Student: The target is an RNA-binding protein from a Betaproteobacteria bacterium, possibly just one domain of it: MIKLDLAHLSREDLENAVMERCSQFGSVSQVVIVQDSANYTFALAAVEMSTAAEKMAVLRNLGDSLVDDTVVIRIEQQ

The starting binder is a nanobody, numbered sequentially along its chain: QVQLQESGGGLVQPGGSLRLSCAASGSNFKTLINGWYRQVPGKERELVATILSNGRTNFADSARGRFTISRGNAKNTVYLQMNNLKPEDTAVYYCWSLTKSRVLTNTWGQGTQVTVSS

Modelled complex:
């Protein structure tokens, strides 16, 4: 789980923030943001890492769930 | 690619219920997340509910406790059950899908109108 200022960050800012947090665990290949810009209660990020080990590290430290080998992270309003 | 088609919208009185359906078609993809957004004219789309392929659900505060989201047995249909509807729920409701083939892709349906009015 990640807490960010959903009310004040653009989609690009959210992608960059998720990318930065996930890069602590390895090489990030893709981030896709589900943003609720009209309702700032939560968002979801789907993250692809370059290796399975990196993916499991992201799941363990930041992940909400593992969905068909893709890590999903819940982003809550800070 | 995937295509999404909504149905089940309409006019309902306050306190009533509707069930929206979203049928997915296409090939060569896995669905990771399905969701419903809604949009009032002149405003941005807002997330209402999501369901992950593992069955986990999430809801906007405005929907929590009144709406539920589910998948059909074949997992190619997604439902939004809306109960205790209020005039503030009036909007165009869009089905949304995050799928994976080689990359992650977002897909939107065309929308279905829900009107809550006496």

Where do they meet?

Tutor: Mostly on the target's strands and adjoining loops. Target Val32, Val34, Phe42, Leu44, Val67 and Val72 offer hydrophobic surface, while Glu48, Asp64 and Asp68 supply negative charge. All three binder CDRs and some framework residues take part. The structures and outcomes are computed, and none has been confirmed by experiment.

Student: What does asparagine in place of binder Ser53, in CDR2, do?

Tutor: It is predicted to be tolerated, with no gain. Either small polar side chain hydrogen-bonds to target Asp68, which also gains a salt bridge from binder Lys30. The starting design remains the running best.

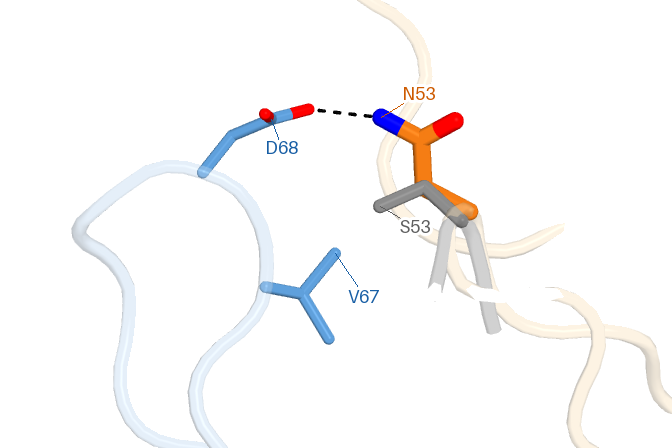
Asparagine in place of Ser53 near target Val67 and Asp68, with the old side chain gray, the new one orange and target residues blue. Only one of the repeated predictions is pictured each time, with dashes for its possible hydrogen bonds; the text goes by what most predictions agree on, which may be fewer bonds.

Student: And lysine in place of Arg56, also in CDR2?

Tutor: Predicted affinity is about the same, so Arg56 stays. Lysine keeps the salt bridge to target Asp64 but loses arginine's packing and backbone hydrogen bond there. The charge may be what matters.

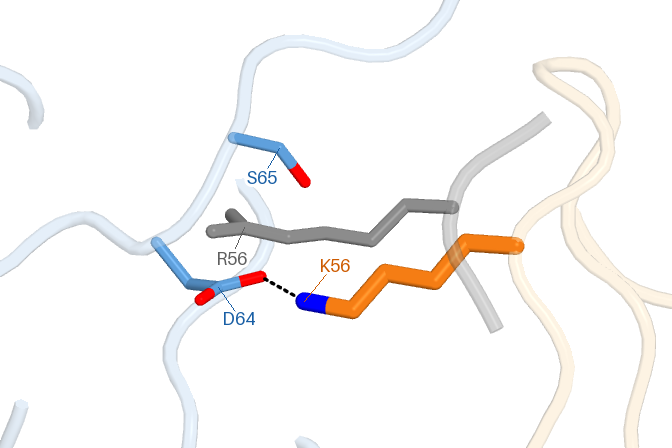
Lysine in place of Arg56, beside target Asp64 and Ser65.

Student: What about arginine in place of CDR2's Leu52?

Tutor: It ranks level and is not kept. Leucine rests against target Val67 and Val72. Arginine gives up Val72 for a salt bridge to Asp64 and a hydrogen bond to Ser65, while binder Lys100 stops packing against target Glu48. Gains and losses may cancel.

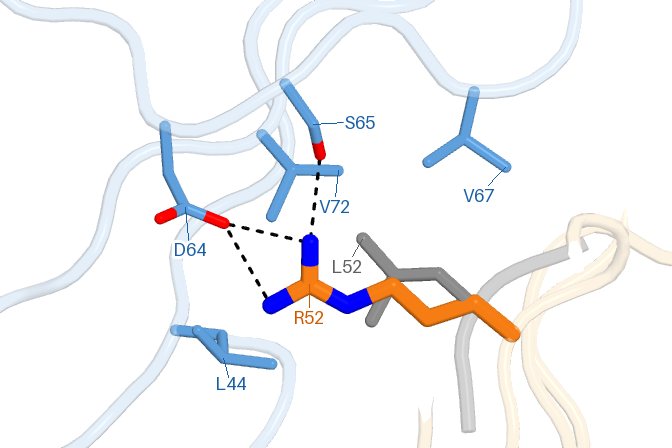
Arginine in place of Leu52, among target Asp64, Ser65, Val67 and Val72.

Student: In CDR1, how does isoleucine in place of Leu32 fare?

Tutor: Predicted affinity is higher, making this the running best. Both residues contact target Val67 and Thr70, so isoleucine's earlier branching may simply fit better. Nearby, target Asp68 gains a salt bridge from binder Lys30 and loses its hydrogen bond from Ser53.

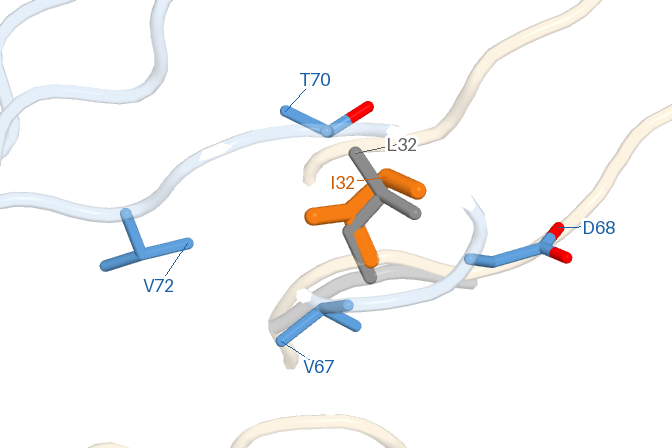
Isoleucine in place of Leu32, near target Val67, Asp68 and Thr70.

Student: What follows from serine in place of Asn54, in CDR2?

Tutor: The ranking hardly moves, and Asn54 stays. Asparagine only grazes target Ser65, Leu66 and Val67, and serine makes no lasting contact, so there seems little to lose.

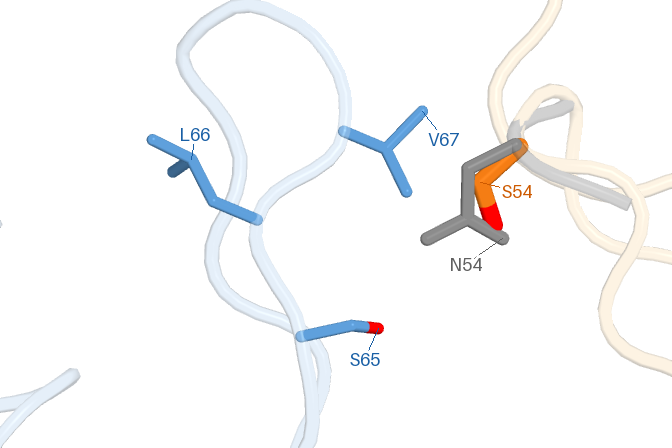
Serine in place of Asn54, with target Ser65, Leu66 and Val67.

Student: Suppose the next step puts glutamine in place of binder Ile32.

Tutor: That is predicted to be damaging, so isoleucine remains. Glutamine keeps target Thr70 but loses Val67, and binder Lys30's salt bridge to target Asp68 disappears. A polar amide is probably a poor partner for valine.

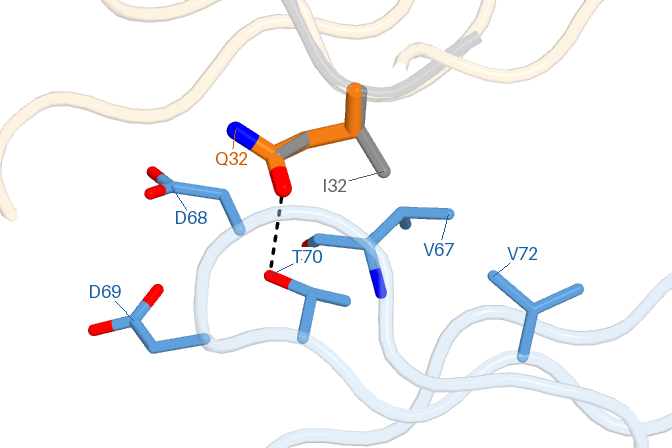
Glutamine in place of Ile32, near target Val67, Asp68 and Thr70.

Student: Over in CDR3, what about valine in place of Lys100?

Tutor: Predicted affinity is far lower, and the edit is dropped. Lysine lies against target Glu48 and forms a salt bridge with it, whereas short, uncharged valine scarcely reaches it. That pairing apparently outweighs any repulsion between Lys100 and nearby target Lys55.

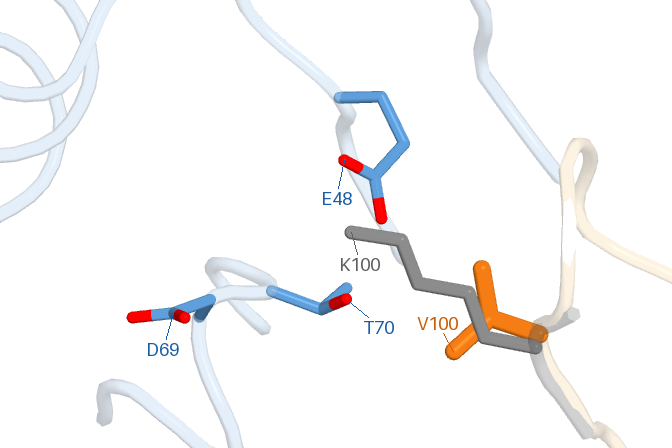
Valine in place of Lys100, with target Glu48, Asp69 and Thr70.

Student: And serine in place of Leu104, in the same loop?

Tutor: It ranks lower, so Leu104 stays. Leucine nestles among target Gln30, Val32, Ala46, Glu48 and Thr70, and its backbone hydrogen-bonds to Gln30. Serine merely brushes Gln30, presumably too small to fill the space. A new contact between binder Thr50 and target Leu44 does not make up for it.

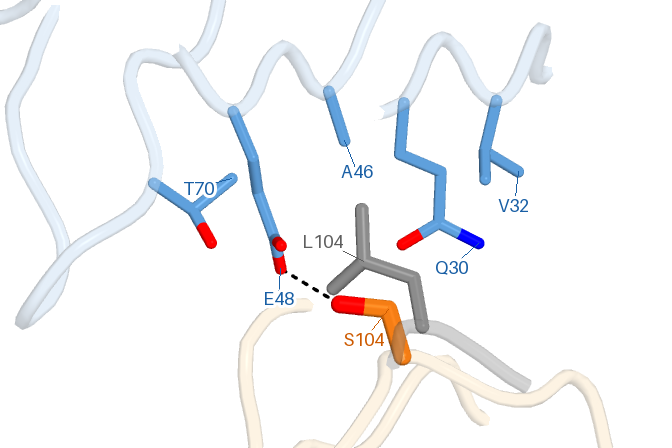
Serine in place of Leu104, among target Gln30, Val32, Ala46, Glu48 and Thr70.

Student: What does tyrosine in place of CDR2's Phe59 do?

Tutor: It is predicted to be neutral and is not carried forward. Either ring only skims target Phe42. Binder Leu47 loses its contact with Phe42, and Arg56 its hydrogen bond to the backbone of target Asp64, at no evident cost.

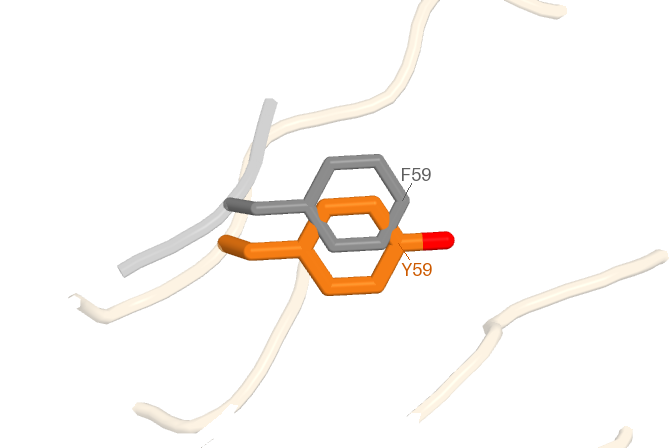
Tyrosine in place of Phe59, with no target residue close enough to be drawn.

Student: How about arginine in place of binder Ile33, in CDR1?

Tutor: It ranks far lower and is discarded. Isoleucine has only faint contact with target Val34, Leu44 and Val72. The variant cannot be placed reliably on the target, so its contacts are unknown. A long, charged side chain might crowd that hydrophobic patch or disturb the binder's own loop.

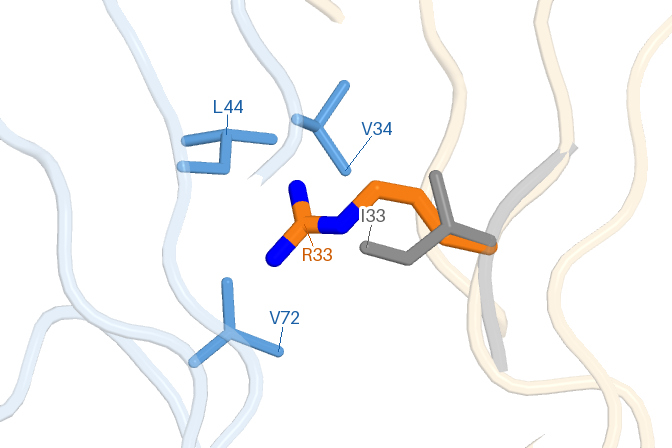
Arginine in place of Ile33, laid onto the earlier design's pose, with target Val34, Leu44 and Val72.

Student: And tyrosine in place of Leu98, in CDR3?

Tutor: The edit is predicted to be very damaging, so leucine remains. Tyrosine keeps leucine's contact with target Val32 and adds Val34. However, binder Lys100 loses its packing against target Glu48, and Leu104 its backbone hydrogen bond to target Gln30. The bulky ring may push the loop out of position.

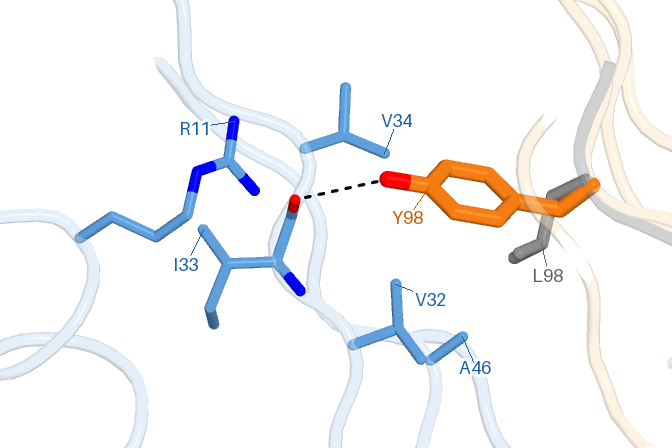
Tyrosine in place of Leu98, near target Arg11, Val32, Val34 and Ala46.

Student: What happens with arginine in place of CDR3's Val103?

Tutor: It is predicted to be advantageous and joins Ile32 in the running best. Valine hardly reaches target Gln30, while arginine lies against it, so the benefit may come from length. Binder Leu47 also gains contact with target Val34.

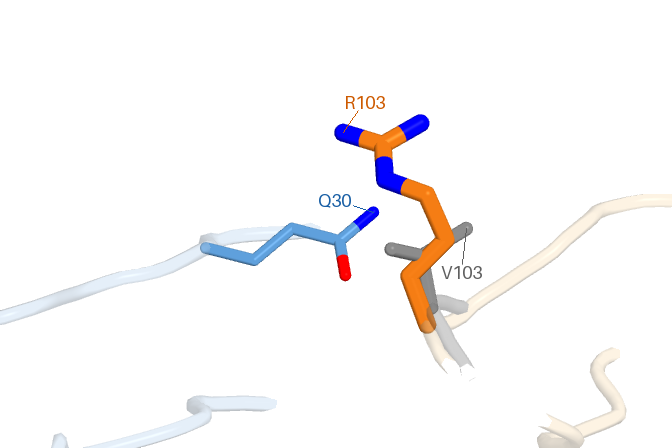
Arginine in place of Val103, beside target Gln30.

Student: With Arg103 present, what about leucine in place of Ile32?

Tutor: This reversal ranks lower, so isoleucine stays. Target Val67 and Thr70 are contacted either way, but binder Leu52 loses target Val72. Isoleucine wins in both backgrounds, suggesting that shape matters alongside hydrophobicity.

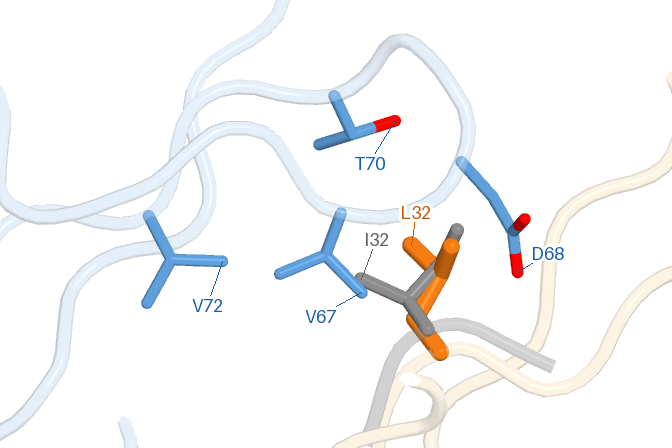
Leucine in place of Ile32, near target Val67, Thr70 and Val72.

Student: And lysine in place of binder Leu52?

Tutor: Predicted affinity is lower, and Leu52 is retained. Lysine keeps target Val67 and Val72, adding a salt bridge to Asp64 and a hydrogen bond to Ser65. Those contacts do not explain the drop. Arginine made the same polar bonds without benefit, though in an earlier background.

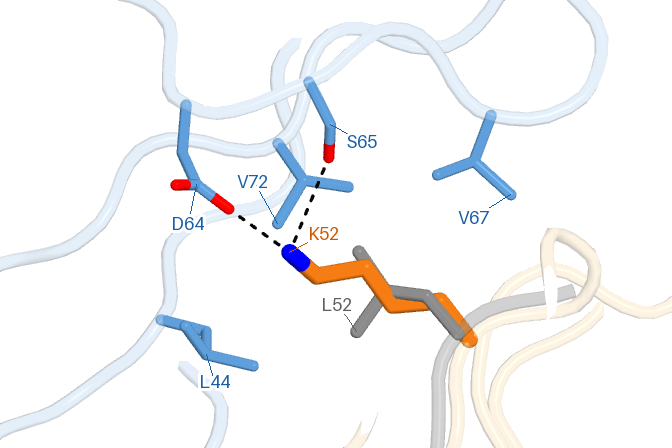
Lysine in place of Leu52, among target Asp64, Ser65, Val67 and Val72.

Student: How does arginine in place of binder Lys100 compare?

Tutor: It is predicted to be tolerated without improvement, so lysine stays. Arginine preserves the packing and salt bridge with target Glu48 and adds a bridge to Asp69. Possibly offsetting that, binder Lys30, Leu47 and Leu104 lose packing against target Asp68, Val34 and Thr70, respectively.

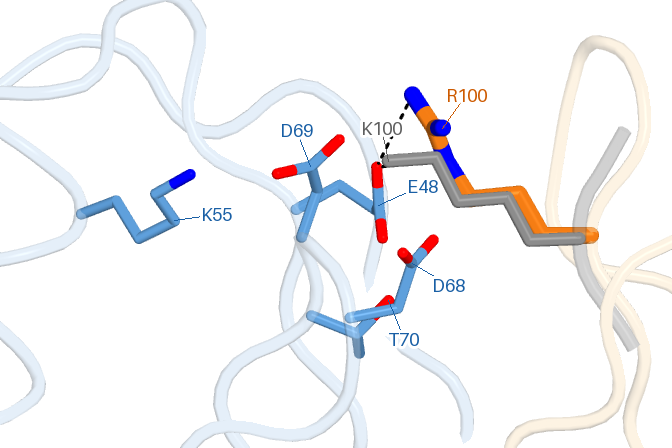
Arginine in place of Lys100, near target Glu48, Lys55 and Asp69.

Student: What about glutamate in place of Asn106, in CDR3?

Tutor: It ranks higher and becomes the running best. Asparagine only grazes target Val32. Glutamate settles against that valine and forms a salt bridge with Arg11, on a target helix, so both its extra length and its negative charge plausibly help.

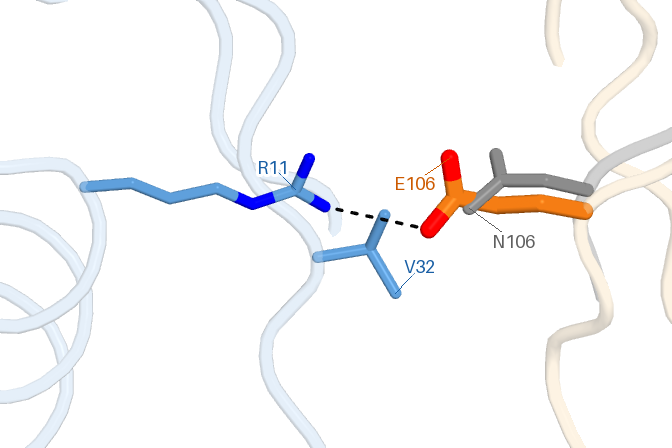
Glutamate in place of Asn106, with target Arg11 and Val32.

Student: Which design is best overall?

Tutor: The one carrying Ile32, Arg103 and Glu106, which ranks far higher than the start and has a confidently predicted interface: QVQLQESGGGLVQPGGSLRLSCAASGSNFKTIINGWYRQVPGKERELVATILSNGRTNFADSARGRFTISRGNAKNTVYLQMNNLKPEDTAVYYCWSLTKSRRLTETWGQGTQVTVSS

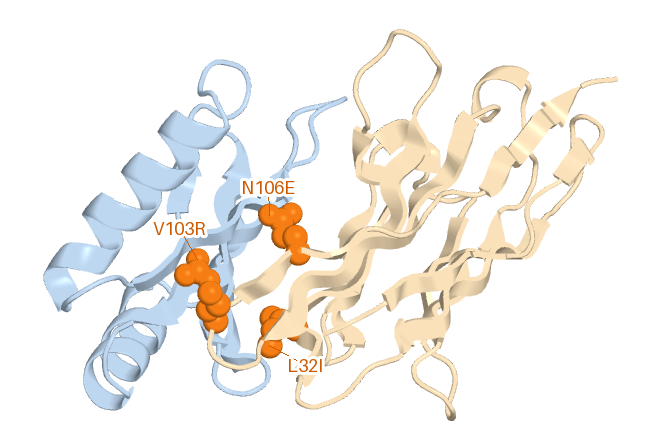
The final complex, target pale blue and binder pale orange, with side chains that differ from the start as orange spheres.

Student: So what does this target want from a binder?

Tutor: The predictions favor well-fitted hydrophobic side chains: binder Ile32 against target Val67 and Thr70, Leu98 against target Val32, and Leu104 between target Gln30 and Glu48. Binder Leu47 and Trp96 cover target Val34, and Asn58 meets target Phe42 and Arg74, though no edit tests those positions.

They also favor complementary charges: lysine or arginine at binder position 100 for target Glu48 and at 56 for target Asp64, and glutamate at 106 for target Arg11. Arginine at 103 suits target Gln30, while the edits at binder positions 53, 54 and 59 make little difference.

They argue against glutamine or leucine at binder position 32, arginine at 33, lysine at 52, a bulky ring at 98, a short uncharged residue at 100 and a small polar one at 104. As positions 52 and 98 show, added contacts alone do not ensure higher predicted affinity.